Scientist: The target is a gammaproteobacterial protein containing an antitoxin Xre/MbcA/ParS-like toxin-binding domain: MKSEIDIEVAKKLFHKIASEWSLTAAEINALLGGTGDIDDRQLTEEDILKISTIAGIYGALQTLFVDESQWRGWVRKPNSDWNGLSALDVMISGKLEDIQKVRNYLSAWGEQHNL

The starting binder is an antibody Fv: VH: EVQLLESGGGLVQPGGSLRLSCAASGFFLFGIGMTWVRQAPGKGLEWVSAISFEPSSIYYADSVKGRFTISRDNSKNTLYLQMNSLRAEDTAVYYCAKRQAQGSGIWGQGTMVTVSS VL: QSVLTQPPSASGTPGQSVSISCSGTYSNSEDALINWYQQVPGTAPKLLIYANDERRSGVPDRFSGSKSATSAFLAIGGLQSEDDADYYCSTYDKSLKRELFGGGTKLTVL

This is the structural model for those sequences.
């Protein structure tokens, strides 16, 4: 499926997400599996896919919850479906497949609510 | 501040086309479920179309299927409704709204579409 | 196809209570989640009640929602002149994969 997100939108969106999730520099580096400032480096195709997947998680949360505090805080809440790990704990491996696992979790949740 | 602003309405003859825009500010449309709802003058709310948050599944009311196309442009943070083969019964105020599991809490102010000879 | 039916009008005087019904066939009516919107003429709908009985932040507590298997109700206690508006119920129909709106109720506060 073709993404319509360009590099500059991806960077802006990621910065908003990082702010809303209160991500530390270490967490950002872990998520992207990278080095250096996202604004200063050339993003690979995999980097864009990771950011797009994270943006999809962010969008799904805003659809699934009415209250801002719920969607801003969800990624750090322990989840029994992941043996007490949070969604962020799952994603900080930096592997696209792990980020996609969280995205798929929310898709299944959305299907249960017909979203 | 979170806002949705529709535009592109106007007067058009039957069989004509219009493209409605819904510009979002204060949040990103990427990955967000969105919906179009219309209201004919003096009538109730009628759901028109939706685009989901997961792989963007697209749904249409039977009355508009095949004539209307919902889409979004993430670089412009804008949702669109392309309306073709317009009919008099399509005359309405068109609202865009953020589609959430438990209702739609964010609506635009609407744009008027009048289909008349 | 599923239809949500509301009375076309309702009325009351300031201080009274009024109840607006929303009934109909739902694809899974016992599990359906009913939302309520207020619309002042010339403005966009405003979400009041979601998930049958959850009041949105900022909505006065004189507004409340309830639901049985096939009917939902919006109750407005202590009517105010500002409650004079149109009210719509809505739900998502799983079998048709679409949102359904009731026909709307014009509430007049006399």
């Amino acid at each position: 499926m073709k993404s319509e997100i360009d590099i500059e939108v991806a960077k802006k969106l990621f910065h908003k997400i990082a702010s809303e999730w209160s991500l530390t520099a270490a967490e950002i580096n872990a998520l992207l599996g990278g080095t250096g400032d996202i604004d200063d480096r050339q993003l690979t195709e995999e980097d864009i896919l990771k950011i797009s997947t994270i943006a999809g998680i962010y969008g799904a949360l805003q659809t699934l919850f009415v209250d801002e505090s719920q969607w801003r805080g969800w990624v750090r809440k322990p989840n029994s479906d992941w043996n007490g790990l949070s969604a962020l704990d799952v994603m900080i491996s930096g592997k696209l497949e792990d980020i996609q696992k969280v995205r798929n979790y929310l898709s299944a949740w959305g299907e249960q609510h017909n979203l | 501040e979170v806002q949705l602003l529709e535009s592109g309405g106007g007067l058009v003859q039957p069989g004509g086309s219009l493209r409605l825009s819904c510009a979002a500010s204060g949040f990103f449309l990427f990955g967000i479920g969105m919906t179009w709802v219309r209201q004919a003058p003096g009538k109730g709310l009628e759901w028109v179309s939706a685009i989901s948050f997961e792989p963007s599944s697209i749904y249409y009311a039977d009355s508009v299927k095949g004539r209307f196309t919902i889409s979004r442009d993430n670089s412009k943070n804008t949702l669109y409704l392309q309306m073709n083969s317009l009919r008099a019964e399509d005359t309405a105020v068109y609202y865009c709204a953020k589609r959430q599991a438990q209702g739609s809490g964010i609506w635009g102010q609407g744009t008027m579409v009048t289909v008349s000879s | 196809q599923s239809v949500l039916t509301q009375p076309p009008s309702a009325s009351g005087t300031p201080g009274q209570s009024v109840s607006i019904s929303c009934s109909g066939t739902y694809s899974n009516s016992e599990d359906a989640l009913i939302n309520w919107y207020q619309q002042v003429p010339g403005t966009a709908p405003k979400l009041l009640i979601y998930a049958n009985d959850e009041r949105r932040s900022g909505v006065p507590d004189r507004f409340s929602g309830s639901k049985s298997a096939t009917s939902a109700f919006l109750a407005i206690g202590g009517l105010q002149s500002e409650d004079d508006a149109d009210y719509y119920c809505s739900t998502y129909d799983k079998s048709l994969k679409r949102e359904l709106f009731g026909g709307g109720t014009k509430l007049t506060v006399l």

Where does it sit?

Colleague: On a mostly helical surface. H: and L: mark the antibody's heavy and light chains, target residues have no prefix, and numbering is sequential along each chain. H:F28 and H:F30 lie around L13, H:F53 rests against A60 and T63, and the backbones of H:G33 and H:A101 hydrogen-bond to T63. The light chain reaches loop residues V66 and N114. All structures and effects here come from computational prediction, not measurement.

Scientist: The starting design is our reference. Its H:I32 touches G59 and Q62. Is the H:I32V candidate predicted to be the better binder?

Colleague: Yes, predicted better, and it becomes the reference. Valine keeps only the G59 contact. H:F53 trades G110 for L64 and L:K94 hydrogen-bonds to the E111 backbone, while H:R99 and H:Q100 lose bonds to the N114 and Q62 backbones. A smaller side chain may let the antibody settle more comfortably against the helix.

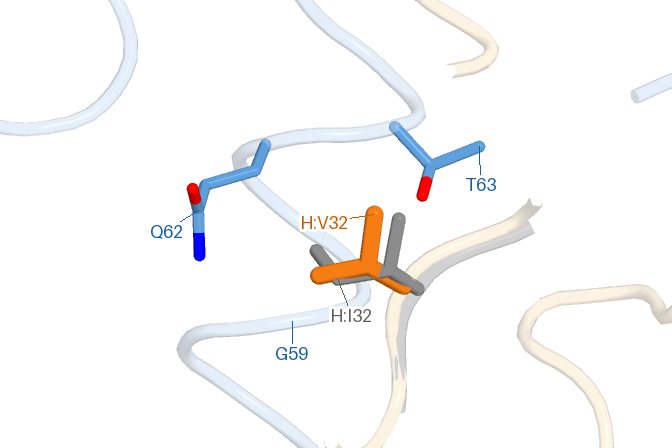
H:I32V beside G59, Q62 and T63, with the old side chain gray, the new one orange and target residues blue. In every panel, a dashed line is a polar contact in that particular model; some don't hold up in repeat predictions, and the text doesn't count them.

Scientist: H:V32 meets G59, and H:R99 grazes Q62 and T63. How do H:V32I and H:R99N together affect the favourability of binding?

Colleague: It is predicted to go down. Isoleucine meets Q62 instead of G59, and asparagine only brushes T63. Despite new contacts with L115 and D67, the bonds from H:F53 to R103 and H:E54 to S107 disappear. Restoring isoleucine could explain the decline, so asparagine's share is unknown.

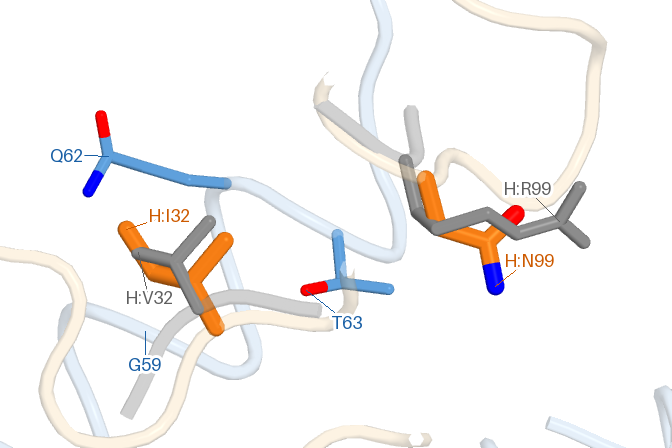
H:V32I and H:R99N with G59, Q62 and T63.

Scientist: Framework residue L:Y50 leans on V66. If we introduce L:Y50F, should we expect improvement?

Colleague: No, expect no meaningful change, so the reference stays. Phenylalanine still covers V66, though L:K94 loses its bond to E111. The tyrosine hydroxyl appears dispensable against this nonpolar side chain.

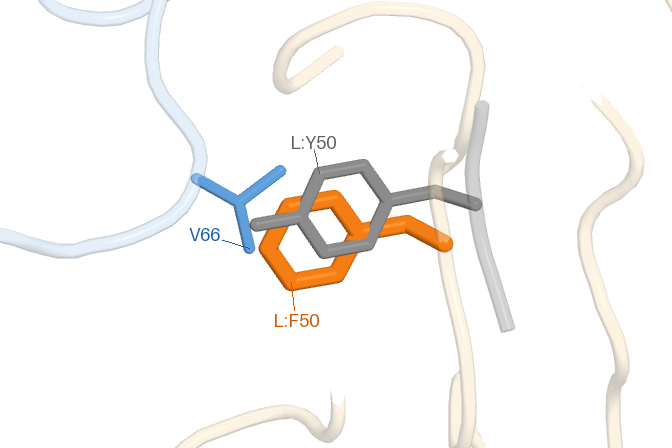
L:Y50F next to V66.

Scientist: H:Q102 touches L115, L:Y50 covers V66, and L:K94 meets N114 and the E111 backbone. Evaluate the effect of H:Q102D, L:Y50S and L:K94E on affinity.

Colleague: Predicted affinity decreases. Aspartate meets V66, but serine and H:Q100 lose it. Glutamate retains N114 without the E111 bond, and H:F53 gains contacts around S107. Removing the ring or placing an acid near E111 could each hurt, but their effects aren't separated.

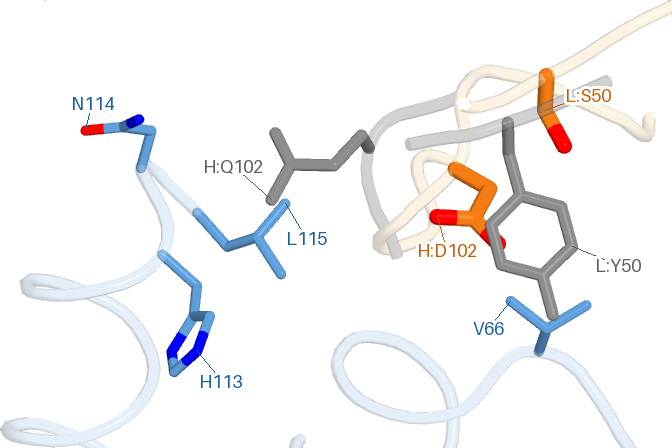
H:Q102D and L:Y50S with V66, H113, N114 and L115.

Scientist: H:F28 lies against K12, L13 and K16, H:F53 against A60, T63 and L64, and H:R99 skims Q62 and T63. What do H:F28L, H:F53L and H:R99H do to the interaction?

Colleague: They are predicted to loosen it greatly. The candidate has no reliable placement, so there are no new contacts to interpret. Losing both aromatic rings is a plausible cause, though histidine may contribute.

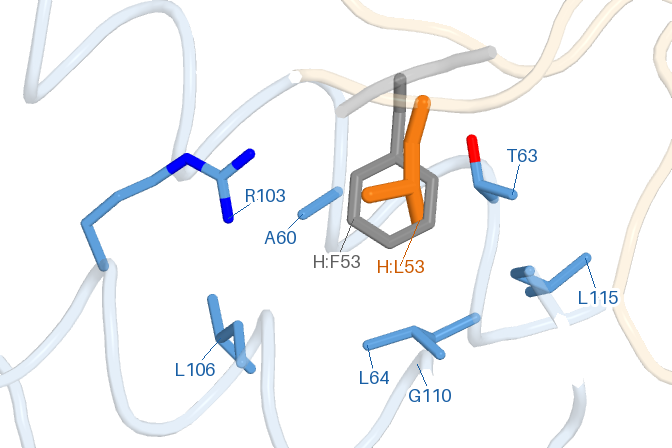
H:F53L among A60, T63, L64 and R103.

Scientist: Take H:F28L alone, at that patch of K12, L13 and K16. Is this candidate predicted to bind better?

Colleague: No, predicted worse. Leucine keeps L13 and K16 but misses K12. H:F53 gains neighbours but loses its R103 bond, and H:E54 leaves S107. The broad ring probably spans L13 and the lysines' hydrocarbon stems better. The decline is smaller than with the triple swap, suggesting that its other changes added harm.

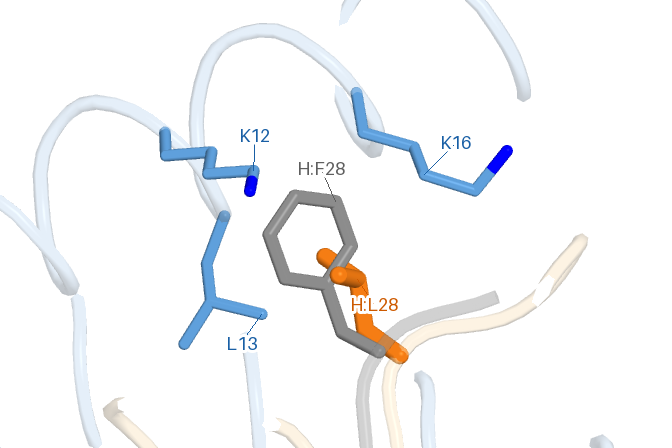
H:F28L against K12, L13 and K16.

Scientist: With H:V32 on G59 and H:Q102 on L115, how does the favourability of binding respond to H:V32I plus H:Q102D?

Colleague: It goes down in the prediction. Isoleucine touches G59 and Q62, aspartate hardly reaches V66, and L:K94 loses its E111 bond. This fits a preference for valine, without showing what aspartate does alone.

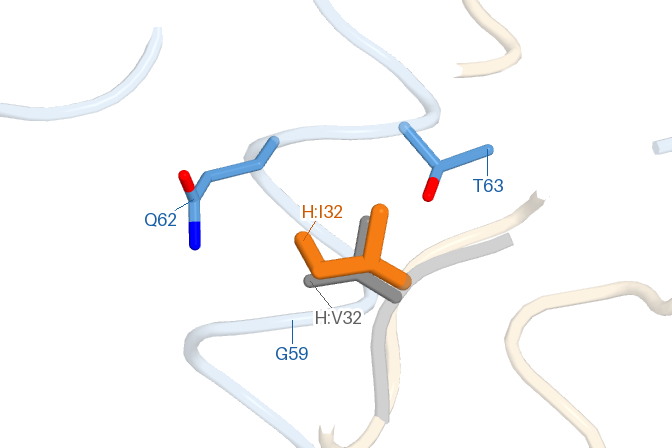
H:V32I near G59, Q62 and T63.

Scientist: H:F53 contacts A60, T63 and L64, with its backbone bonded to R103, and H:Q102 touches L115. Should we expect improvement from H:F53Y with H:Q102N?

Colleague: Yes, a large improvement is expected, and both swaps enter the reference. Tyrosine keeps those same contacts, while asparagine only brushes L115. Elsewhere, H:K98 bonds to the Q62 backbone, H:R99 settles against T63, and L:K94 forms a salt bridge with E111. The gain may come from better seating across the interface, but neither swap can take sole credit.

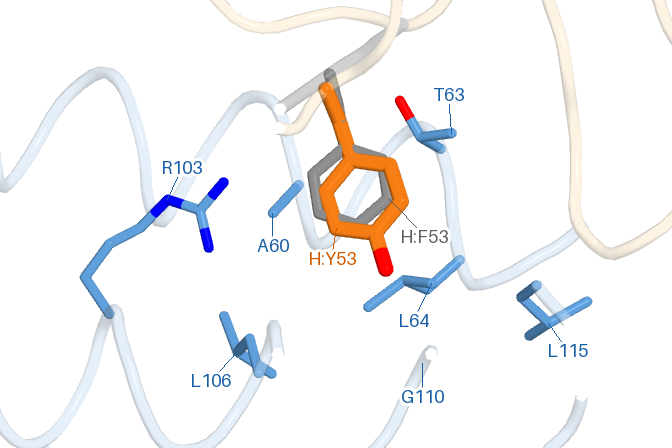
H:F53Y among A60, T63, L64 and R103.

Scientist: H:S56 grazes E4, and H:K98 has that bond to Q62. What is the effect of H:S56N and H:K98R on affinity?

Colleague: There is no discernible effect on predicted affinity, and neither is kept. Asparagine hydrogen-bonds to the M1 backbone, but arginine loses the Q62 bond, H:F30 leaves S52, and H:R99 loses its packing against T63. The gain and losses may cancel.

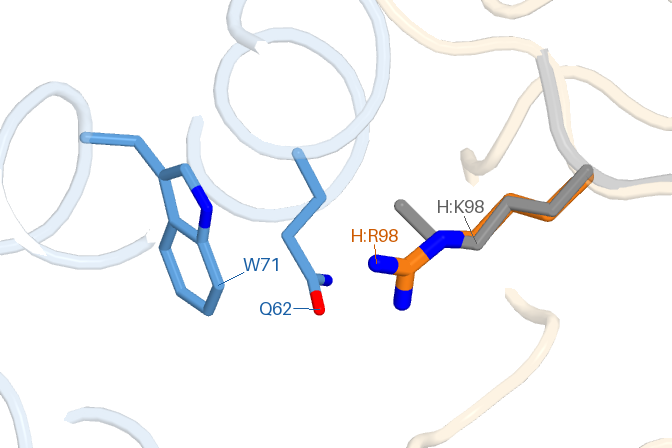
H:K98R with Q62 and W71.

Scientist: H:F27 skims Q62, H:F28 covers K12, L13 and K16, and H:R99 rests on T63. Say what H:F27Y, H:F28V and H:R99N do to the interaction.

Colleague: They loosen the modelled interaction severely, leaving no trustworthy bound arrangement. Since leucine already falls short at H:28, the still smaller valine is a reasonable suspect, although the other swaps may matter too.

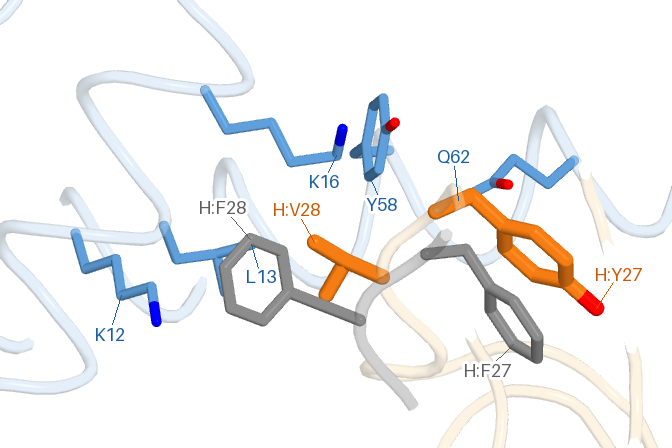
H:F28V and H:F27Y with K12, L13, K16, Y58 and Q62.

Scientist: H:V32 still meets G59, and L:Y50 meets V66. Is a candidate with H:V32I and L:Y50G predicted to be better?

Colleague: No, predicted far worse. Isoleucine adds Q62, while glycine makes no lasting contact. H:K98 bonds to Q62 but no longer to its backbone, and both the H:R99 packing and the L:K94 salt bridge vanish. Uncovering V66 probably compounds the cost of isoleucine.

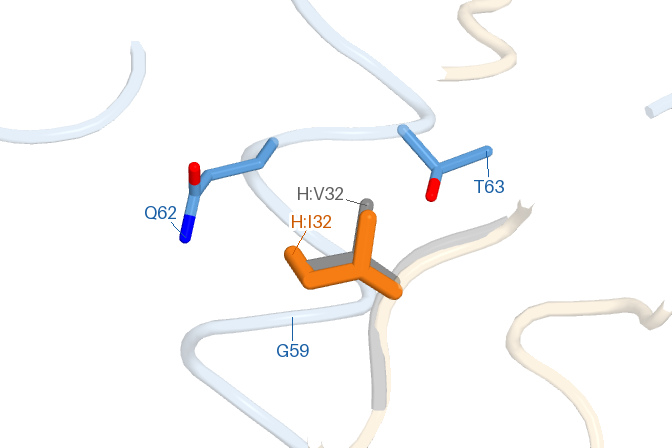
H:V32I alongside G59, Q62 and T63.

Scientist: L:K94 lies against E111 and pairs with its charge. How does L:K94N affect the favourability of binding?

Colleague: It is predicted to be essentially unaffected, so the reference keeps lysine. Asparagine touches N114 instead. Either that compensates, or the salt bridge is worth little, as is common where water competes for the charges.

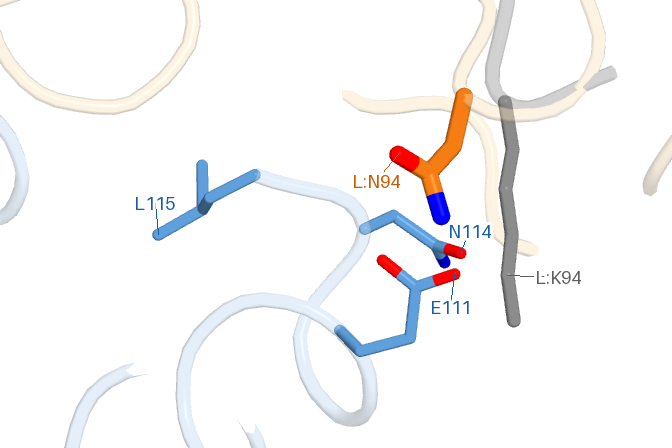
L:K94N with E111, N114 and L115.

Scientist: H:F30 nestles among I5, L13, S52 and A55, and H:Y53 against A60, T63 and L64. Should H:F30S with H:Y53W improve the binder?

Colleague: No, expect a steep decline. The antibody's position becomes too uncertain to assign contacts. Serine probably leaves a largely hydrophobic patch uncovered, and tryptophan may be too bulky for its site. Either could be responsible.

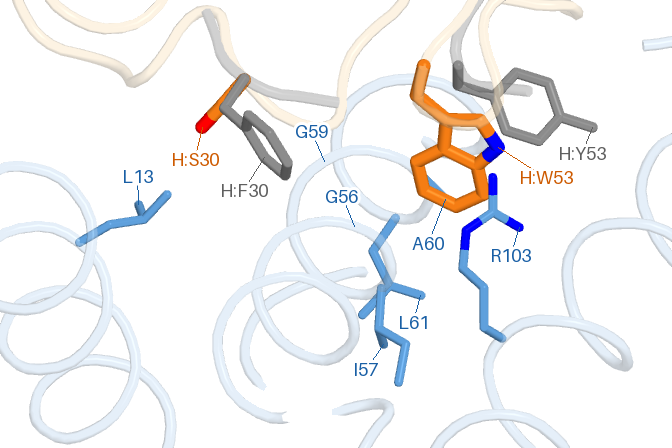
H:Y53W and H:F30S, laid onto the reference's pose, near L13, G56, G59, A60 and R103.

Scientist: H:A101 bonds backbone to backbone with T63, the L:D31 backbone bonds to N114, and L:K94 pairs with E111. Evaluate the effect of H:A101Y, L:D31N and L:K94N on affinity.

Colleague: Predicted affinity increases, and this becomes the reference. Tyrosine keeps the T63 bond and adds contact with L115. L:N94 hydrogen-bonds to E111 and touches N114, while L:N31 has no stable contact and H:Q100 leaves V66. A ring against nonpolar L115 is a plausible source of the gain, especially as L:K94N alone changes little, but H:A101Y is never isolated.

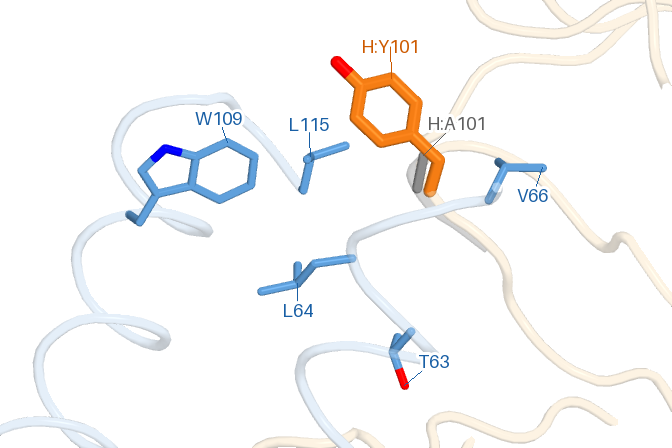
H:A101Y with T63, L64, V66, W109 and L115.

Scientist: Which design comes out best overall?

Colleague: That one, carrying H:I32V, H:F53Y, H:A101Y, H:Q102N, L:D31N and L:K94N. It has a confidently modelled interface and is predicted to bind far better than the start: VH: EVQLLESGGGLVQPGGSLRLSCAASGFFLFGVGMTWVRQAPGKGLEWVSAISYEPSSIYYADSVKGRFTISRDNSKNTLYLQMNSLRAEDTAVYYCAKRQYNGSGIWGQGTMVTVSS VL: QSVLTQPPSASGTPGQSVSISCSGTYSNSENALINWYQQVPGTAPKLLIYANDERRSGVPDRFSGSKSATSAFLAIGGLQSEDDADYYCSTYDNSLKRELFGGGTKLTVL

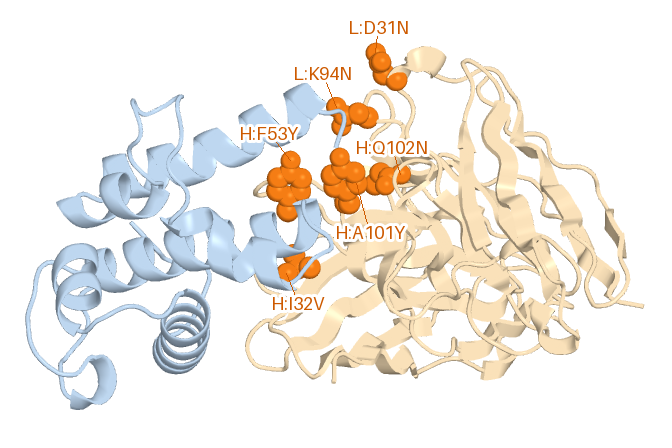
The final complex, with the target pale blue, the binder pale orange and side chains that differ from the start as orange spheres.

Scientist: So what does this target want from a binder?

Colleague: The predictions favour aromatic side chains around a close fit at G59 and T63. The clearest preferences, from single swaps, are phenylalanine over leucine at H:28 and valine over isoleucine at H:32. At L:50, either tyrosine or phenylalanine serves against V66. Combined swaps suggest keeping H:F30 by I5 and L13, tyrosine at H:53 together with asparagine at H:102, and tyrosine at H:101 beside L115.

The best model also retains backbone bonds from H:G33 and H:Y101 to T63, with salt bridges from H:E54 to R103 and L:K97 to E111, though their worth is untested. L:94 accepts lysine or asparagine. The predictions argue against shrinking H:28 or enlarging H:32 and, less directly, against removing the rings at H:30 and L:50, putting leucine or tryptophan at H:53, replacing H:R99, or placing acids at H:102 and L:94.